# Shaping a minibinder against a CDP-6-deoxy-delta-3,4-glucoseen reductase

The surface this binder covers is a patchwork of strands, loops and short helices, where exposed tyrosines and prolines lie among polar and charged side chains. It belongs to CDP-6-deoxy-delta-3,4-glucoseen reductase from Oceanospirillales, and the sequence used may be one domain of that protein. Every structure and binding outcome here is computed, and none is measured.

Target sequence: MNKLQTPVYKVTFQPRGVTINCRADQTIAEAALEQRVMVPVSCENGVCQICQGERLRGELSFRNDLGDTILEQDNQVLCCVAYPKSDVEIVMSDVYAPDHKPAITLACQISLIEALPDDVYRVELMAPAGKTPDFFAGQYLMLHVGEGDKAEQIPYSIASAPGKLTASDPRKLELHIAANSDTAENVIRFLRQAVIARVTLPMGDCFIHQAFLQKNADQPLLMVASGSGFSQMKALIEATLALEPQREIHLYWSNRAAVGFYLADLPQQWSHSHANFHYHPIIQQHADDWNGRAGWIYQVIHEDFDDLSNVQMFACGSPNMVYGTLDQLAPLGLTEANMHSDVFAYAPRG

Starting binder, 93 residues: SKTEAEKQADYMEKVLEKMSLEQMEKFQKKFKEKTAQAFGGGDDDEPPPSPKEFRDQMLKGAAKLRNNPSSMDILYNIFMAAGDKKELEELAR

In silico complex, binder last:
């Protein structure tokens, strides 16, 4: 015999899109706490109004002893005394998911600057003792270049998984710097002269952690990179292989010429040590000295997959590459729901 | 009161509307260089949009993120990093 169940509603906090499941007999603040979602609270009786948000849609009721009489506006929500009567959306910008990591600034030692092919530099930074960088694979940092308040901030993908995940030094951060612009040349010049480099991390929403892999169990992961976009893919692949060594992974790495595969040995090593890792280096146009695959990345993917509705794709490269791949592979079931790229955030199509 | 995403979008719109075309051209170059550093975007030869076209794209981006704020932090972070700090402060006055 099934017992009567209290209704459970979905509560969404905007703008960050954080969701919780909230029973009709508990307050939104109580449900958030149970699910480790940080909602500002203090008095928990509606007086201090720290738990205030704005209702965008859905229906609520309020604890009888406080009612709506203390609210300044009809759409005002006090999460500590509000009960859902339907699915609800609330504007409350200080609400973060349990996996959110607040950004901090670290003063790192520069421990390696290594020249790689195609004018790419591998840079290793070492965080201070006791200040282990806390990030998810696929996130980026802001590198501070220069002195004091005039320092320029330059974003770089963190090109390694967290060291605790891979049994490597957890204080180490890896960057790939393609010296192909005035900005990049200045960064390398700065790093060669400096003893310490400041970084602010972590940033970005395009990442893999255990919850992502569990939610998307048994789905192949397609890692799509052009040029130095491999830096983000390296971190994502390292984390995935550490967490799920048997996960099916395809790396599609495109360059204009073979020299652009500046860490080519690494994907080869992954393919030899992991039976379900598949490496697909691609050059954009056929060349006499290239025996591998050539053409647009989306054409090569189409040769390998008839249906992309049950994969998860991560893409790092120019907006043209990312949107081109999305548009050309949309007939196979690729959408922004299963394609992940920072391009959608910094270059959205409106 | 306004959300953080709305405040960020308002700031971006105010600054973008006040930039001269010369300022926009310099900003556009920095924005592309910084996104290429983080995200590998320096791998094609297509001509960049004109400064006017780029401003229109950025204004549409701000408007979209105001209405769909899940990605606002990354756009705003790169915007703030690409602009000269003193120049942005003067434009925002």
């Amino acid at each position: 015999m099934n017992k009567l169940q209290t209704p459970v509603y979905k509560v969404t906090f905007q703008p960050r899109g954080v969701t919780i499941n909230c029973r009709a007999d508990q307050t939104i603040a109580e449900a958030a706490l149970e699910q480790r979602v940080m909602v500002p609270v203090s008095c928990e009786n509606g007086v201090c109004q720290i738990c205030q948000g704005e209702r965008l849609r859905g229906e609520l009721s309020f604890r009888n002893d406080l009612g709506d009489t203390i609210l300044e506006q009809d759409n005002q929500v006090l999460c500590c005394v509000a009960y859902p009567k339907s699915d609800v959306e609330i504007v409350m910008s200080d609400v973060y998911a349990p996996d959110h990591k607040p950004a901090i600034t670290l003063a790192c030692q520069i421990s390696l600057i290594e020249a790689l092919p195609d004018d790419v530099y591998r840079v290793e930074l070492m965080a201070p003792a006791g200040k282990t960088p806390d990030f998810f694979a696929g996130q980026y940092l802001m590198l501070h270049v220069g002195e004091g308040d005039k320092a320029e901030q330059i974003p770089y993908s963190i090109a390694s998984a967290p060291g605790k995940l891979t049994a490597s030094d957890p204080r180490k951060l890896e960057l790939h710097i393609a010296a192909n612009s005035d900005t990049a040349e200045n960064v390398i010049r700065f790093l060669r002269q400096a003893v310490i480099a400041r970084v602010t991390l972590p940033m970005g929403d395009c990442f893999i952690h255990q919850a992502f892999l569990q939610k998307n169990a048994d789905q192949p992961l397609l890692m799509v990179a052009s040029g130095s976009g491999f830096s983000q893919m390296k971190a994502l692949i390292e984390a995935t292989l550490a967490l799920e060594p048997q996960r099916e992974i395809h790396l599609y790495w495109s360059n204009r010429a073979a020299v652009g595969f500046y860490l080519a040995d690494l994907p080869q090593q992954w393919s030899h040590s992991h039976a379900n890792f598949h490496y697909h280096p691609i050059i954009q146009q056929h060349a006499d000295d290239w025996n591998g695959r050539a053409g647009w990345i989306y054409q090569v993917i189409h040769e390998d997959f008839d249906d992309l509705s049950n994969v998860q794709m991560f893409a790092c490269g120019s907006p043209n590459m990312v949107y081109g791949t999305l548009d050309q592979l949309a007939p196979l079931g690729l959408t922004e729901a299963n394609m992940h790229s920072d391009v959608f955030a910094y270059a959205p199509r409106g | 009161s306004k959300t953080e995403a709305e405040k960020q979008a308002d700031y971006m719109e105010k600054v973008l509307e006040k930039m001269s075309l010369e300022q926009m051209e310099k900003f556009q170059k920095k924005f592309k260089e910084k996104t290429a550093q983080a995200f590998g975007g320096g791998d094609d030869d297509e001509p960049p949009p004109s400064p006017k076209e780029f401003r229109d794209q950025m204004l549409k981006g701000a408007a979209k993120l105001r209405n769909n704020p899940s990605s606002m932090d990354i756009l705003y972070n790169i915007f703030m990093a690409a602009g000269d700090k003193k120049e942005l402060e003067e434009l925002a006055r």

The binder meets the target mainly through helix 2, the acidic loop after it, and helix 4. Each round makes changes to the binder and compares the variant with the current lead, initially the starting design.

## Round 1: p.Gly42Asp and p.Asn77Ser

Binder Gly42, in the loop, has no steady target contact, while Asn77 in helix 4 grazes target Tyr140, Met142 and Met203. Do p.Gly42Asp and p.Asn77Ser damage binding?

Result: They don't; predicted binding improves, and both are carried forward in the new lead. Asp42 hydrogen-bonds to target Asn180, while Ser77 keeps the same faint contacts. The added bond may help anchor the loop, but neither change is tested alone.

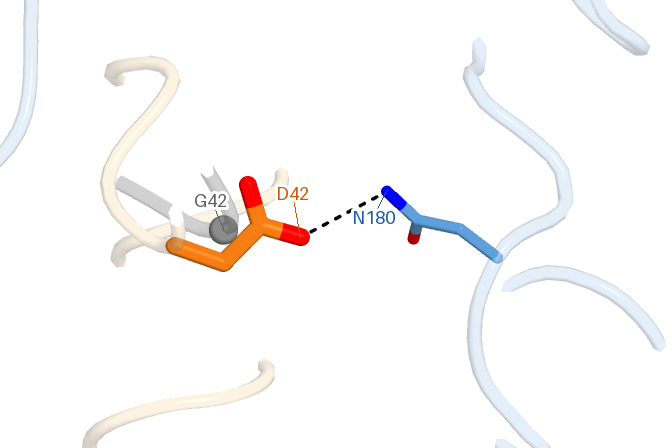
The p.Gly42Asp change near target Asn180, with the old side chain gray, the new one orange and target residues blue. Dashes in these pictures mark polar contacts in a single prediction; the text goes by what most predictions agree on, which may be fewer bonds.

## Round 2: p.Lys30Tyr and p.Ala38Gln

In helix 2, binder Lys30 forms a salt bridge with target Glu152 and a hydrogen bond with Thr183. Binder Ala38 rests against target Pro155, and its backbone bonds to Pro155 and Ser157. Do p.Lys30Tyr and p.Ala38Gln compromise binding relative to the current lead?

Result: Yes, they are predicted to compromise it, so the lead stands. Tyr30 makes no steady contact. Gln38 touches target Tyr140, Pro155, Tyr156 and Ser157 and hydrogen-bonds to Ser157 and Asp342, but the backbone bond to Pro155 is gone. The lost charge pair, crowding at position 38, or both could be responsible.

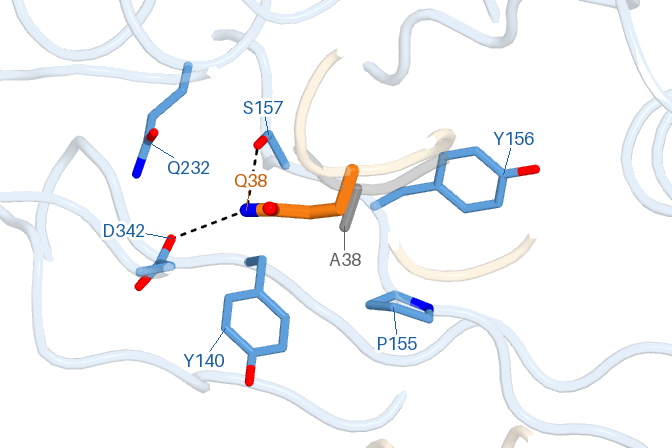
The p.Ala38Gln change among target Tyr140, Pro155, Tyr156, Ser157 and Asp342.

## Round 3: p.Ile78Ser

Binder Ile78, in helix 4, leans on target Tyr346. Does the binder hold the target better with p.Ile78Ser?

Result: No, predicted binding is worse, and the change is dropped. Ser78 only brushes Tyr346. A small polar side chain probably covers the aromatic ring less well than a large nonpolar one.

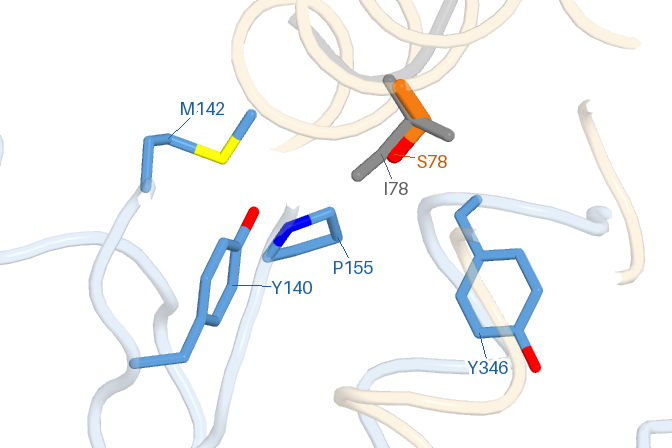
The p.Ile78Ser change with target Tyr140, Met142, Pro155 and Tyr346.

## Round 4: p.Thr3Asp and p.Glu46Leu

Binder Thr3, near the N-terminus, touches target Ser93, and binder Glu46, in the acidic loop, lies against target Asn320. Are p.Thr3Asp and p.Glu46Leu tolerated without loss of affinity?

Result: No, much of the predicted affinity is lost, and neither is kept. Asp3 has no steady contact, while Leu46 meets target Trp296 and Asn320. Elsewhere, binder Lys30 loses its salt bridge and Lys34 its bond to the backbone of target Gln153. A nonpolar residue may disturb this polar loop, though Asp3 could equally be the cause.

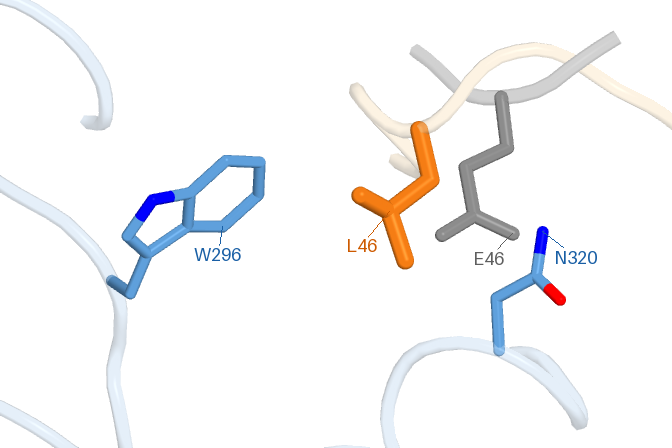
The p.Glu46Leu change beside target Trp296 and Asn320.

## Round 5: p.Glu46Arg

Binder Glu46 again starts against target Asn320. Does p.Glu46Arg weaken or strengthen the association?

Result: It does neither in the prediction, and the lead keeps glutamate. Arg46 also lies against Asn320. Since reversing the charge matters so little, a long polar side chain of either sign seems to suffice.

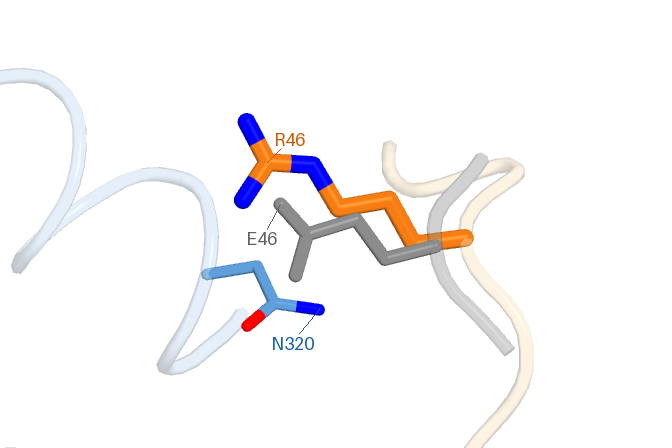
The p.Glu46Arg change beside target Asn320.

## Round 6: p.Gln37Val and p.Gly40Ser

Binder Gln37, in helix 2, nestles against target Ile154, Tyr156 and Ala184 and hydrogen-bonds to Tyr156. The backbone of binder Gly40, just past the helix, bonds to target Ser226 and Ser318. Does a variant with p.Gln37Val and p.Gly40Ser gain or lose affinity?

Result: It loses predicted affinity and is set aside. Val37 touches target Ile154, Tyr156 and Thr183, but its side chain cannot hydrogen-bond. Ser40 contacts target Ser318 without glycine's bonds, and binder Ala38 loses its backbone bonds too. Either change might unseat the end of the helix.

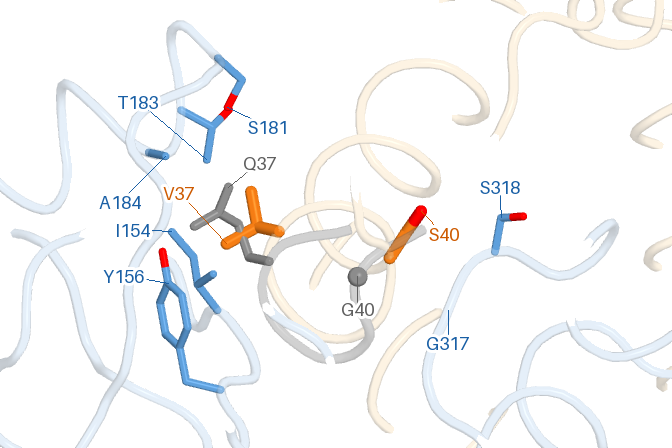
The p.Gln37Val and p.Gly40Ser changes with target Ile154, Tyr156, Thr183, Ala184 and Ser318.

## Round 7: p.Ala81Asp

Binder Ala81, in helix 4, sits just within reach of target Gln153. Does p.Ala81Asp damage binding?

Result: It does; predicted binding suffers badly, and alanine stays. Asp81 presses against Gln153 and hydrogen-bonds to its backbone. That bond may not repay the cost of placing a negative charge near target Glu152.

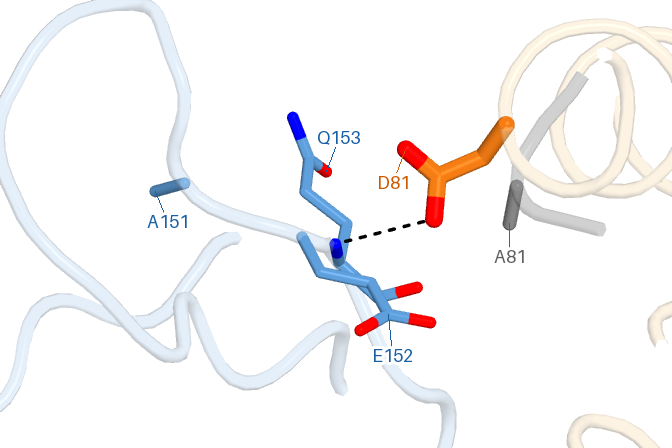
The p.Ala81Asp change beside target Ala151, Glu152 and Gln153.

## Round 8: p.Leu75Glu

Binder Leu75, also in helix 4, rests against target Tyr346. Does p.Leu75Glu compromise binding relative to the current lead?

Result: Yes, severely by prediction, so the lead is unchanged. Glu75 still reaches Tyr346, but binder Leu65 parts from target Pro348 and binder Pro69 from target Arg16. Shielding a carboxylate from water without a charged partner is probably costly here.

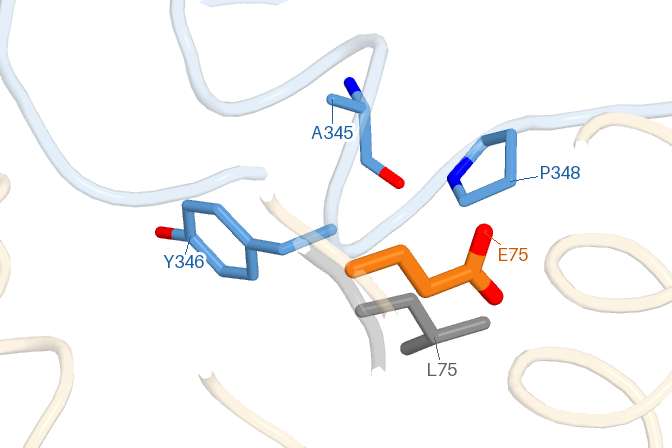
The p.Leu75Glu change with target Ala345, Tyr346 and Pro348.

## Round 9: p.Glu33Ser and p.Leu75Tyr

Binder Glu33, in helix 2, touches target Ser181 and hydrogen-bonds to Thr183, while binder Leu75 contacts target Tyr346. Is binding better with p.Glu33Ser and p.Leu75Tyr?

Result: No, it is computed to be worse, and both are discarded. Ser33 keeps the Thr183 bond but loses Ser181. Tyr75 spreads over target Ala345, Tyr346 and Pro348. The ring may fit less well than leucine despite its reach, or the shorter residue at 33 may be responsible.

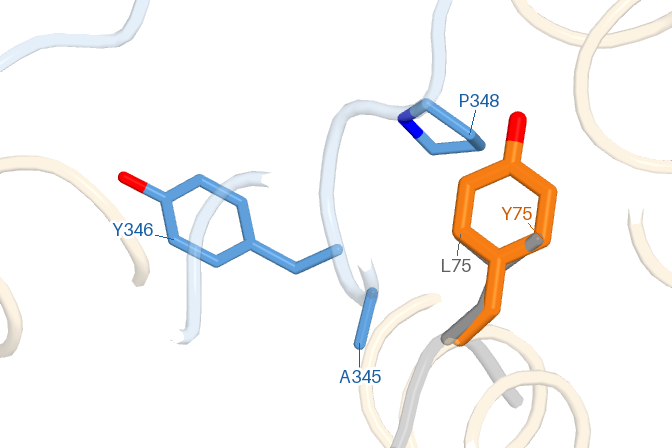
The p.Leu75Tyr change with target Ala345, Tyr346 and Pro348.

## Round 10: p.Asp44Ala

Binder Asp44, in the acidic loop, sits against target Asn320 and hydrogen-bonds to it. Is p.Asp44Ala tolerated without loss of affinity?

Result: No, predicted affinity falls, so aspartate remains. Ala44 merely skims target Arg256, and binder Gly40 loses its bond to target Ser226. The carboxylate likely helps pin the loop in place.

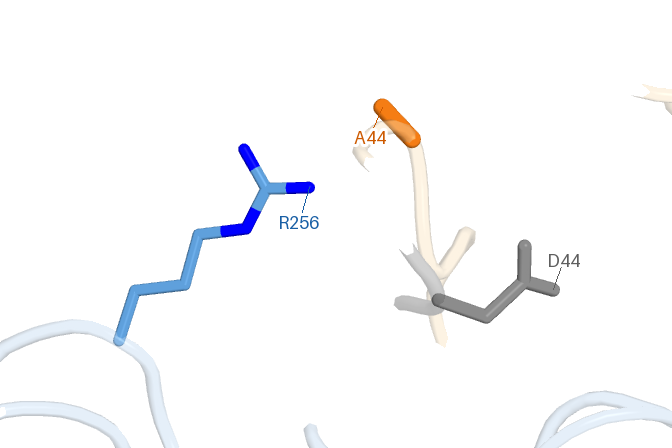
The p.Asp44Ala change near target Arg256, with the old binder laid onto the new pose.

## Round 11: p.Asn67Leu

Binder Asn67, in the loop between helices 3 and 4, makes only glancing contact with target Pro15. Does p.Asn67Leu weaken or strengthen the association?

Result: It greatly weakens the modelled association and is not kept. Leu67 grazes Pro15 just as lightly, so its own contacts do not explain the drop. Nearby, binder Leu65 leaves target Pro348 and binder Pro69 leaves target Arg16, suggesting that asparagine supports the loop's shape.

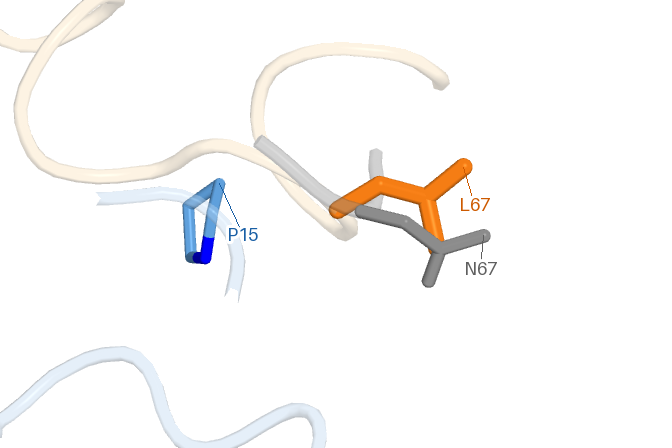
The p.Asn67Leu change near target Pro15.

## Round 12: p.Ile74Gln

Binder Ile74, in helix 4, lies against target Gly204, Asp205 and Ala345. Does the p.Ile74Gln variant gain or lose affinity?

Result: It gains predicted affinity and becomes the current lead. Gln74 stays against Gly204 and Ala345 while hydrogen-bonding to target Tyr140 and Asp205. Its amide probably satisfies polar groups that isoleucine could only cover.

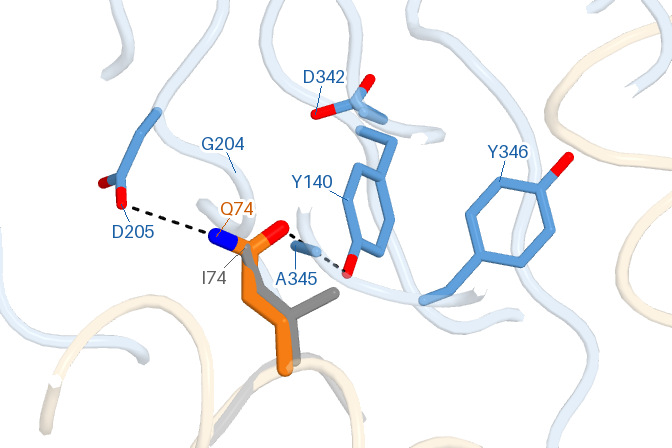
The p.Ile74Gln change among target Tyr140, Gly204, Asp205 and Ala345.

## Round 13: p.Ile78Leu

In the current lead, binder Ile78 still leans on target Tyr346. Does p.Ile78Leu damage binding?

Result: It doesn't; predicted binding is about the same, and isoleucine is retained. Leu78 touches target Met142 and Pro155 as well as Tyr346. Taken with the serine variant, this suggests that nonpolar bulk matters more than exact branching.

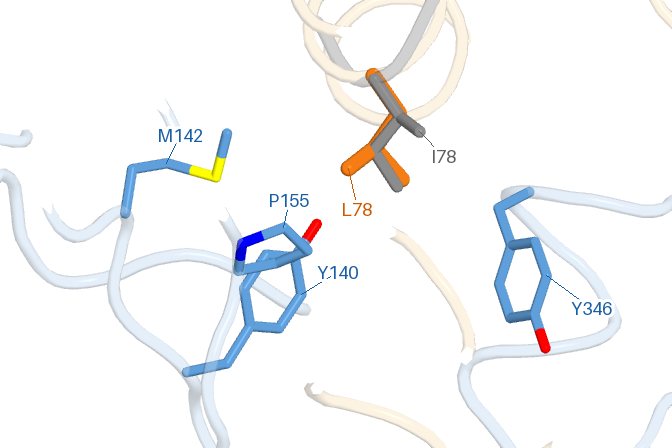
The p.Ile78Leu change with target Tyr140, Met142, Pro155 and Tyr346.

## The best design

The best design comes from round 12 and carries p.Gly42Asp, p.Ile74Gln and p.Asn77Ser. It is predicted to bind far better than the start, with a confidently modelled interface. In this model, binder Asp42 bonds to the backbone of target Ser228 instead of to Asn180, so its partner is uncertain.

Final sequence: SKTEAEKQADYMEKVLEKMSLEQMEKFQKKFKEKTAQAFGGDDDDEPPPSPKEFRDQMLKGAAKLRNNPSSMDQLYSIFMAAGDKKELEELAR

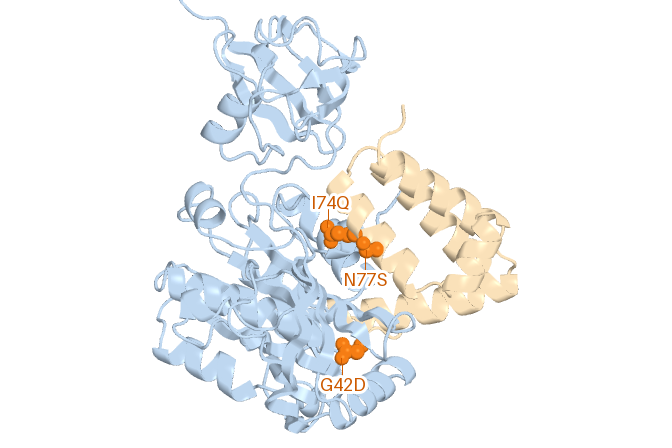
The whole final complex, with the target pale blue, the binder pale orange and side chains that differ from the start as orange spheres.

## What this target wants

The predictions favor nonpolar cover for target Tyr346, which binder Phe31, Thr35, Phe39, Leu75 and Ile78 surround. Leucine suits position 75, and isoleucine or leucine suits 78. Beside this patch, they favor glutamine at 74, bonding to target Tyr140 and Asp205.

Along helix 2, the favored designs keep Lys30 and Lys34 paired with target Glu152, Glu33 bonded to target Thr183, and Gln37 bonded to target Tyr156. Small Ala38 and Gly40 appear to let the backbone approach closely. The evidence at these positions comes from paired changes or from contacts alone.

In the loop, the predictions favor Asp44 facing target Ser318 and Asn320, with Asp45 paired to target Arg256. Position 46 accepts glutamate or arginine. Asp42 and Ser77 are favored as a pair.

The predictions argue against an acidic residue at binder position 75 or 81, serine at 78, alanine at 44 and leucine at 67. A new contact is not enough in itself: the favored side chains match the chemistry of the surface they meet.